The target is Large polyvalent protein-associated domain-containing protein.

Target sequence: MSKEANEVVLCVSNAYQKKFYLNENFNGLPQSIRDELKIMCVIYTEDIGGVLELVYDEAGNLELRTSCKEGDFCYDEIGSVLKIKQLRNEKRELLEALEMYYKVLYLGEGLEALDEEEKDE

Starting minibinder: NSGHSVFFDMAEWLIEQLAAIGDMAGVRRYKRKVARARRKGTRAERKALLREMLVYLFKEKRRVARLRANQ

Computed backbone of the complex, before any changes:
Amino acid sequence: MSKEANEVVLCVSNAYQKKFYLNENFNGLPQSIRDELKIMCVIYTEDIGGVLELVYDEAGNLELRTSCKEGDFCYDEIGSVLKIKQLRNEKRELLEALEMYYKVLYLGEGLEALDEEEKDE
Amino acid sequence: NSGHSVFFDMAEWLIEQLAAIGDMAGVRRYKRKVARARRKGTRAERKALLREMLVYLFKEKRRVARLRANQ
Repeated sequence: MSKEANEVVLCVSNAYQKKFYLNENFNGLPQSIRDELKIMCVIYTEDIGGVLELVYDEAGNLELRTSCKEGDFCYDEIGSVLKIKQLRNEKRELLEALEMYYKVLYLGEGLEALDEEEKDE
Repeated sequence: NSGHSVFFDMAEWLIEQLAAIGDMAGVRRYKRKVARARRKGTRAERKALLREMLVYLFKEKRRVARLRANQ
């Protein structure tokens, strides 16, 4: 298994295959958000190479996981680390919005109060 | 451009979803809150507003679904 059982892949950009994949469960996101996400990921893999995978961990935090094929001698591991730090800063609002969407929709954060509101104050 | 914010893109989309399910009181409430957050909201306040709107929308979707399934 390439990831923990409680983790959910949001999207993948693969420079070797020149493909971007968005998990269909997130097609409900606004088009502008889905577009910005794709652009961020595809530009990363065009600049750095390898594979970029965005994954929600068990707590709902969004991780940017990078990897390369075995034998990719030209892969710049230091450049990957630096670019990911840059992306987290430059795309902070996007990543935070994506985390919040997941935490509410899939983890139910704040929806426990929904039952209390239904009882009416 | 520098005023662009993903939070407000998503907030505007959420208002559209409220309108689509017919909750015009929700639309009016959140248009006012979003306008205030654009003027003076800190980053933390904008996040809190977005979370509030997400919770509100999914609460309303559940309410509408229950009404259709059972009166």

Every structure and every change in binding described here comes from computation, not from measurement.

## Round 1: K59P

Binder residue K59, in helix 3, rests against the target's L114. Is K59P harmful or helpful?

Result: Neither, apparently, as predicted binding holds steady. Proline makes no lasting contact and the binder shifts, bringing its R63 against the target's V104, which may compensate. The starting design remains the parent, the best design so far and the one each new mutation is made on.

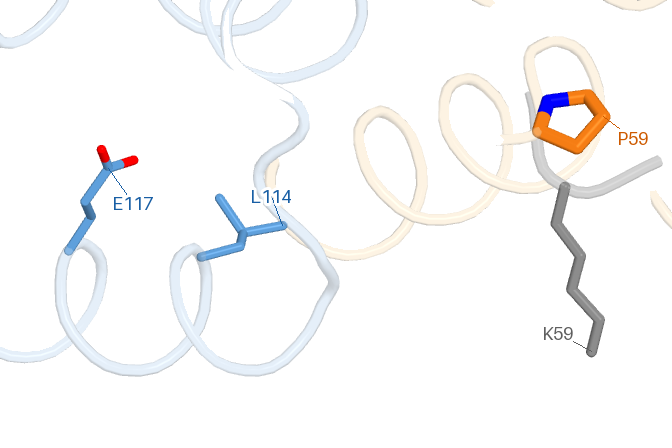
K59P near target residues L114 and E117, with the old side chain in gray, the new one in orange and the target's residues in blue. Here and below, any dashes link polar atoms that lie close in one sampled model; a bond that most other predictions lack is treated as absent in the text.

## Round 2: V6R

In helix 1, V6 nestles against the target's I33, E93 and L94, with a backbone hydrogen bond to E93. Suppose V6R is introduced. What happens to binding?

Result: It is predicted to weaken sharply, so the parent stays. Arginine still touches I33 and L94 and forms a salt bridge with the target's E36, but loses E93. This partly hydrophobic spot probably suits a compact, uncharged side chain.

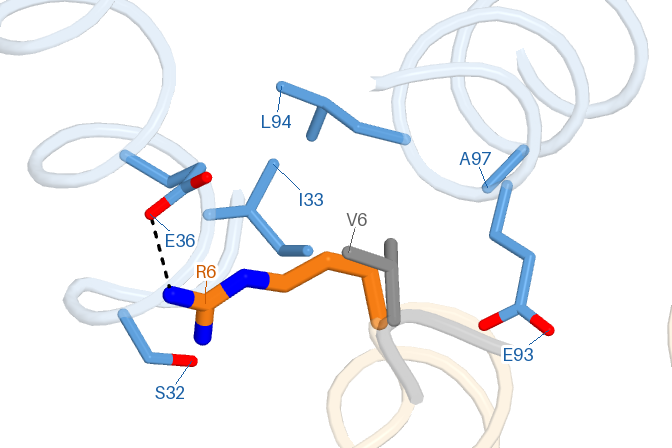
V6R among target residues I33, E36, E93 and L94.

## Round 3: D9S

Consider D9S, at a helix 1 position that only grazes the target's S32 and I33. Does it raise, lower or preserve binding?

Result: Preserves it, in the model, and the parent is unchanged. Serine grazes the same residues, suggesting that the charge here matters little.

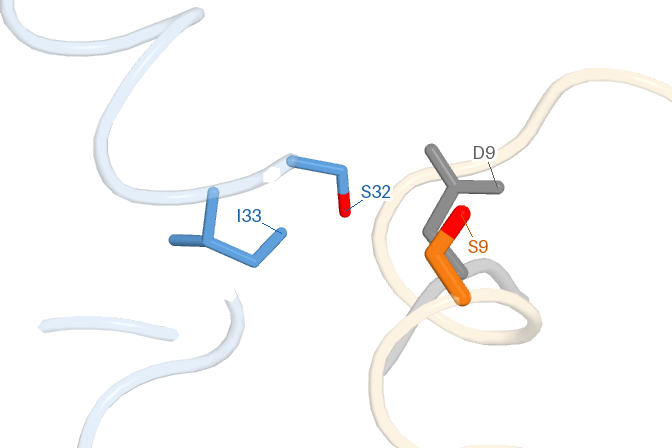
D9S beside target residues S32 and I33.

## Round 4: K47S

K47, in helix 3, lies against the target's E96 and M100. Does K47S hurt or help?

Result: Neither, by the prediction, and K47 stays. The short serine only brushes M100, so the lysine's contacts seem dispensable.

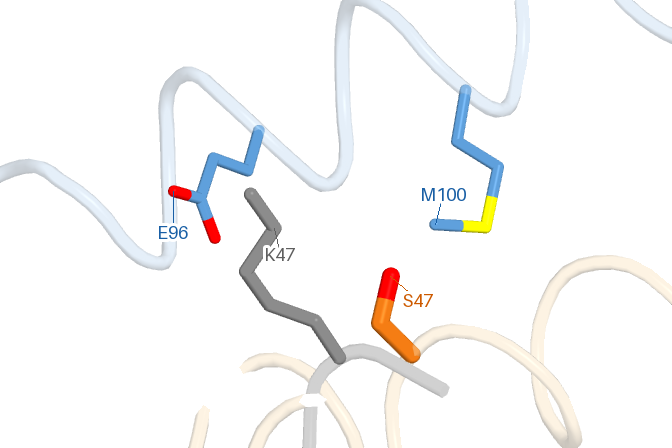
K47S with target residues E96 and M100.

## Round 5: R43A

R43, in helix 3, forms a salt bridge with the target's E96 but also touches its positively charged R92. What would R43A do to binding?

Result: Probably very little, and the parent stands. Alanine has no stable contact with the target. Losing an attraction and a repulsion together may roughly cancel out.

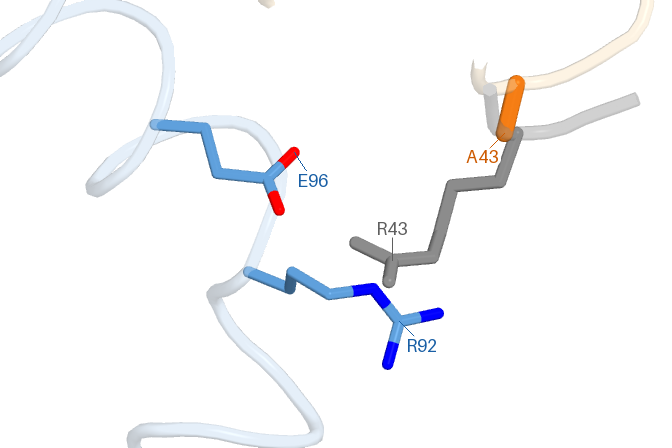
R43A with target residues R92 and E96.

## Round 6: L54K

L54, in helix 3, sits on a hydrophobic patch formed by the target's M100, Y101 and V104. Does L54K raise, lower or preserve binding?

Result: Lowers it greatly, in the prediction, so L54 stays. Lysine keeps only M100, and the binder settles into a different position. Placing a charge against this nonpolar surface is likely costly.

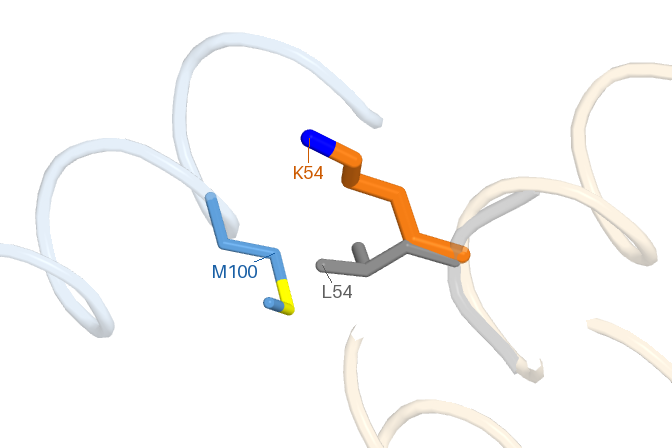
L54K near target residue M100, with the old binder overlaid on the new pose.

## Round 7: H4S

H4, in a binder loop, makes only glancing contact with the target's E36. Is H4S harmful or helpful?

Result: Neither, apparently. Computed binding is about the same, and the parent is kept. Serine finds no steady partner, but the histidine seems to offer little to lose.

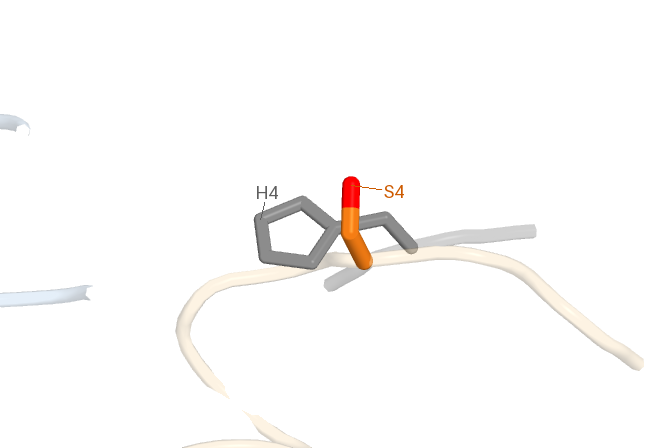
H4S with the old binder overlaid on the new pose and no target residue near enough to draw.

## Round 8: V55E

V55, in helix 3, touches the target's V104 and G110. Suppose we make V55E. How does binding respond?

Result: It probably changes little, and V55 stays. Glutamate lies against the target's V104, L111 and L114. Its carbon stem may stand in for valine while its charge stays exposed to water.

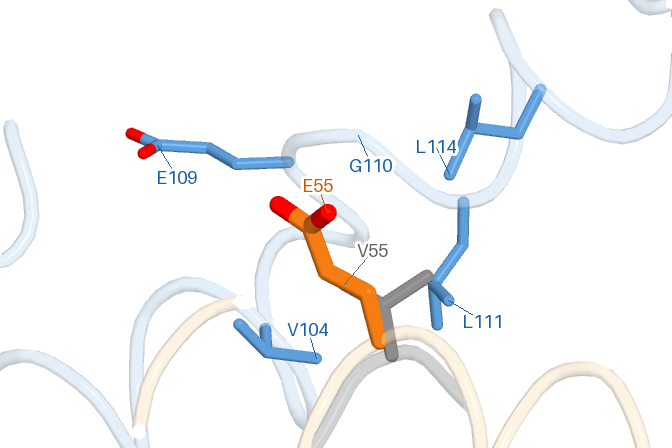
V55E among target residues V104, G110, L111 and L114.

## Round 9: R51W

Consider R51W in helix 3, where arginine contacts the target's M100 and forms a salt bridge with its E109. Does binding rise, fall or hold?

Result: It is predicted to rise, and this variant becomes the parent. Tryptophan spreads across the target's M100, K103, V104 and E109, while the binder's F7 also reaches M100. The broad ring likely buries enough surface to outweigh the lost salt bridge.

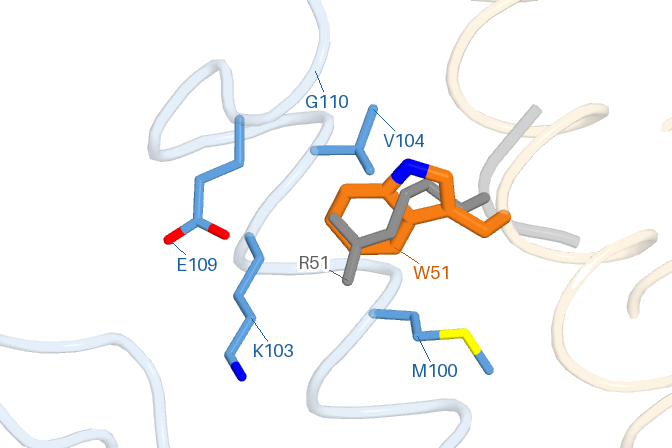
R51W with target residues M100, K103, V104 and E109.

## Round 10: L54Y

In the new parent, L54 still meets the target's M100, Y101 and V104. Is L54Y harmful or helpful?

Result: Harmful, according to the model, so leucine stays. Tyrosine keeps those neighbors and adds a hydrogen bond to the backbone of the target's A97. The contacts do not explain the loss, though the rigid ring may fit less comfortably.

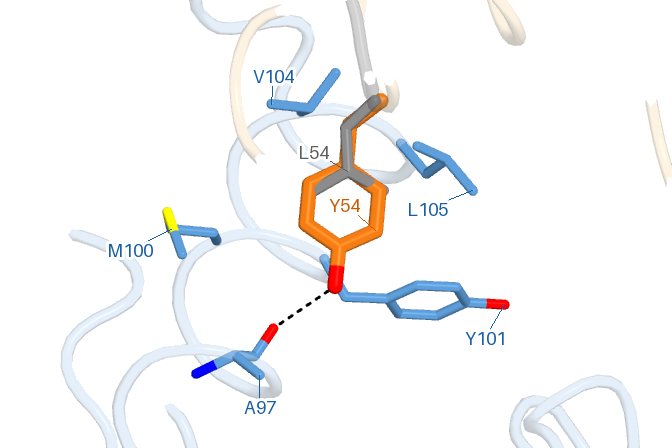
L54Y among target residues A97, M100, Y101 and V104.

## Round 11: F58V

F58, in helix 3, leans on the target's L105 and L111. Suppose F58V is introduced. What happens to binding?

Result: It likely improves, and the parent becomes R51W+F58V. Valine reaches the same leucines, and the binder's M10 picks up the target's I33. A smaller hydrophobic side chain may let the surfaces settle together more easily.

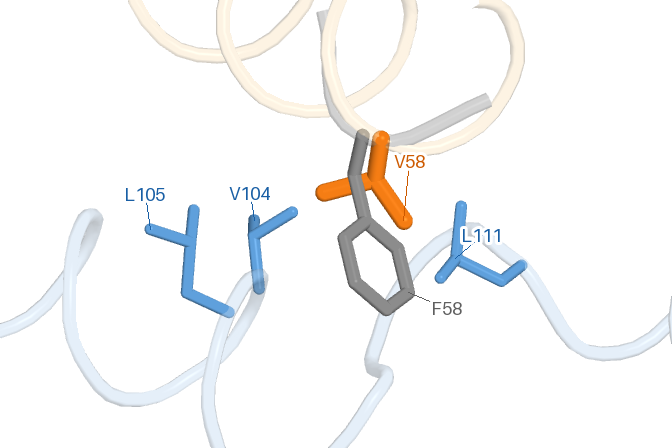
F58V with target residues V104, L105 and L111.

## Round 12: W51I

Consider W51I, replacing the ring that covers the target's M100, K103, V104 and E109. Does it raise, lower or preserve binding?

Result: Lowers it, by the prediction, and W51 stays. Isoleucine reaches only M100, suggesting that this position needs breadth as well as hydrophobic character.

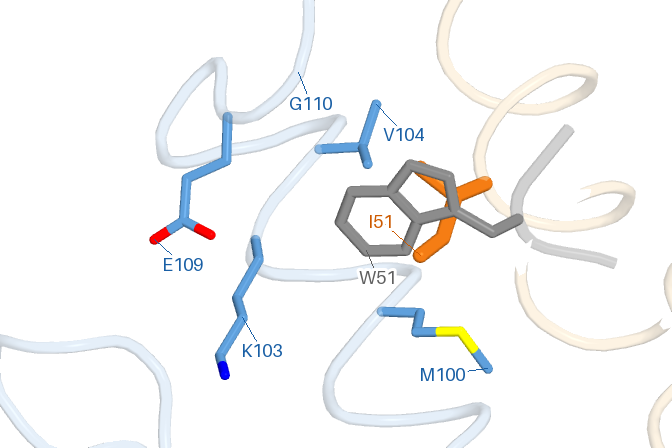
W51I with target residues M100, K103, V104 and E109.

## Round 13: L54H

The parent's L54 faces the target's M100, Y101 and V104. Does L54H hurt or help?

Result: It hurts predicted binding and is dropped. Histidine touches the same residues, but the binder's F7, M10 and L50 lose hydrophobic contacts, even as its V55 and K59 gain partners. As with lysine and tyrosine, polarity or shape may make it a poor substitute for leucine.

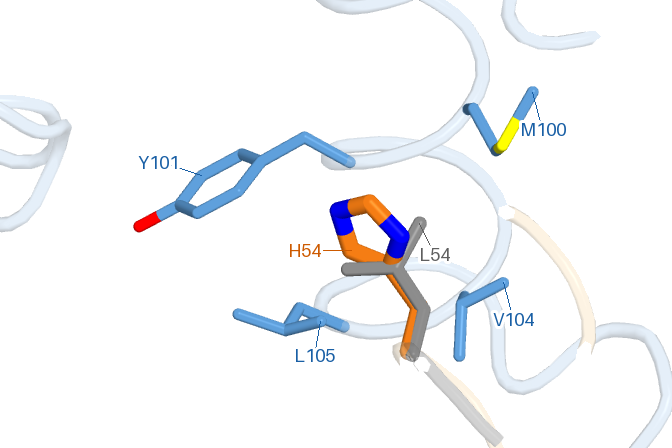
L54H among target residues M100, Y101, V104 and L105.

## Round 14: R43V

The binder's R43 still pairs with the target's E96, close to the like-charged R92. What would happen to binding with R43V?

Result: Probably little change at all, and the parent stands. Like alanine, valine makes no lasting target contact, again suggesting that arginine brings little net benefit.

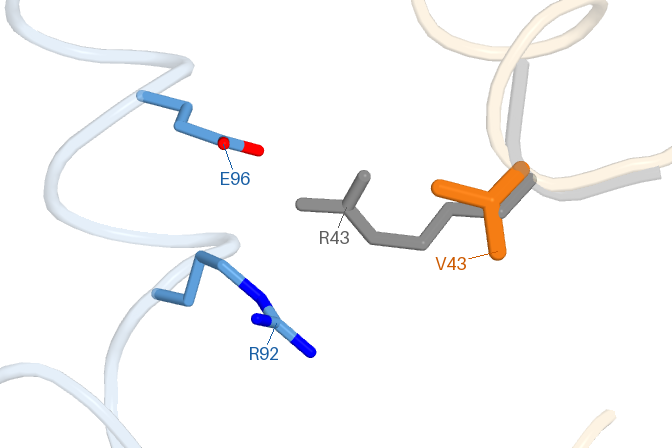
R43V with target residues R92 and E96.

## Round 15: F7R

In helix 1, F7 lies across the target's E93, E96, A97 and M100. Does F7R raise, lower or preserve binding?

Result: Lowers it, in the model, so F7 stays. Arginine forms salt bridges with E93 and E96 but gives up A97 and M100. The charge pairs probably fail to repay the lost nonpolar contact.

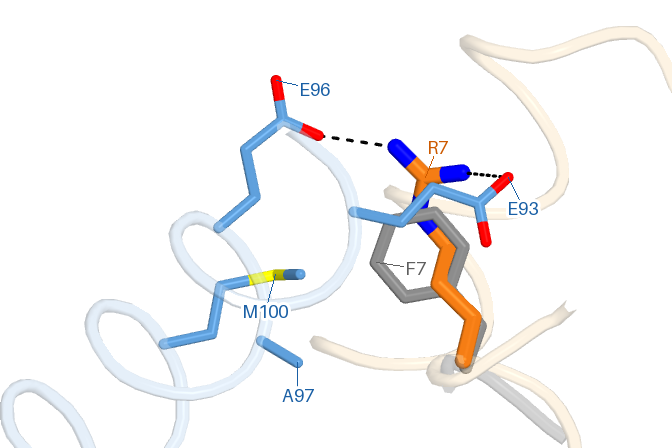
F7R with target residues E93, E96, A97 and M100.

## Round 16: R62F

In this parent, R62 of helix 3 only skims the target's L111 and D115. Is R62F harmful or helpful?

Result: Harmful, apparently, as computed binding falls, and R62 stays. Phenylalanine merely brushes L111. Such light contacts explain little, though a loose attraction to D115 may be lost.

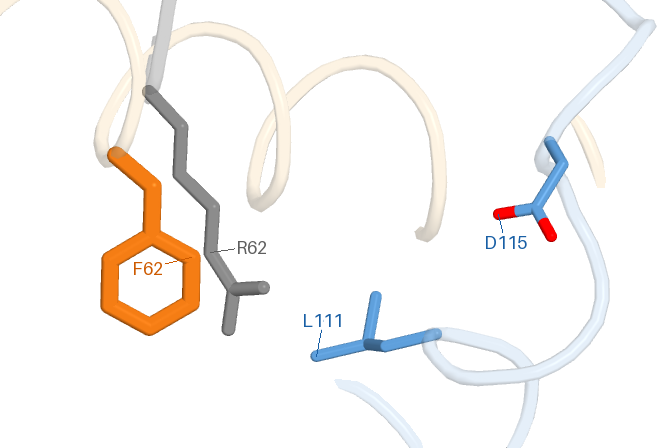
R62F near target residues L111 and D115.

## Round 17: W51T

The parent's W51 spans the target's M100, K103, V104 and E109. Suppose we make W51T. How does binding respond?

Result: It is expected to weaken greatly, so W51 stays. Threonine hardly reaches even M100. Smaller and more polar than isoleucine, it probably leaves still more of the patch uncovered.

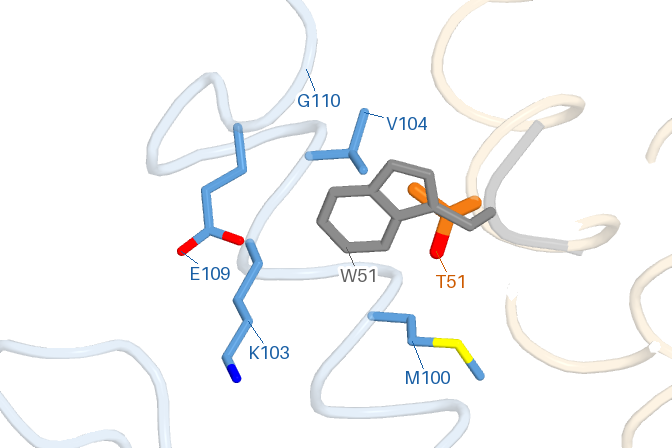
W51T with target residues M100, K103, V104 and E109.

## Round 18: F8L

Consider F8L, at a helix 1 position with no consistent target contact. Does it raise, lower or preserve binding?

Result: Raises it, in the prediction, and F8L joins the parent. Leucine has no steady target contact either, so the effect is probably indirect. The target's E93 gains a hydrogen bond from the binder's F7 backbone and a salt bridge with the binder's R43, perhaps through a small adjustment of the helices.

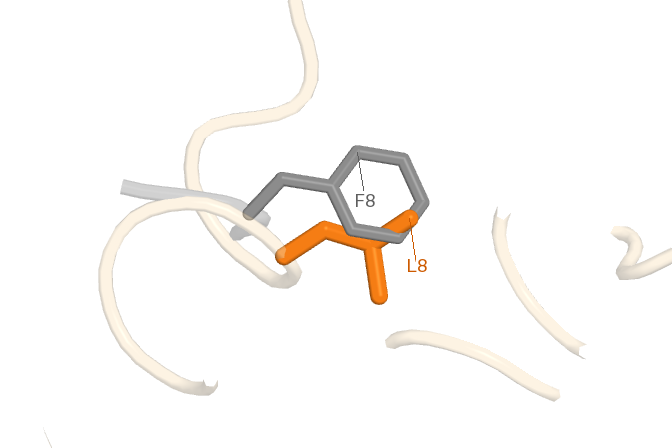
F8L, with no target residue close enough to be shown.

## What this target wants

The best design in the series is F8L+R51W+F58V, which has a confidently modelled interface and is predicted to bind far better than the start.

Final sequence: NSGHSVFLDMAEWLIEQLAAIGDMAGVRRYKRKVARARRKGTRAERKALLWEMLVYLVKEKRRVARLRANQ

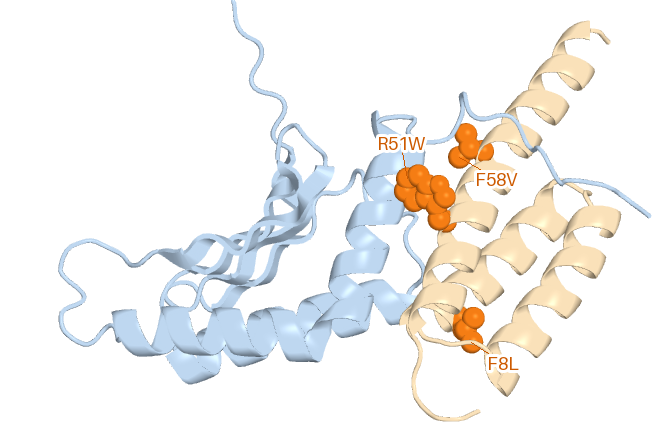
The whole final complex, with the target in pale blue, the binder in pale orange and the side chains that differ from the start as orange spheres.

The predictions favor a binder that covers the target's helical surface around A97, M100, Y101, V104 and L105 with well-fitted hydrophobic side chains. On binder helix 3, that means a broad tryptophan at 51, leucine rather than lysine, tyrosine or histidine at 54, and a compact valine rather than phenylalanine at 58. On helix 1, they favor valine at 6 and phenylalanine at 7, both with backbone hydrogen bonds to the target's E93, and leucine at 8, away from direct contact.

Binder positions 4, 9, 43, 47, 55 and 59 tolerate the substitutions tried, while 62 does better with arginine than with phenylalanine. The predictions argue against shrinking position 51 and against putting a positive charge at 6, 7 or 54, even where that charge makes a new salt bridge.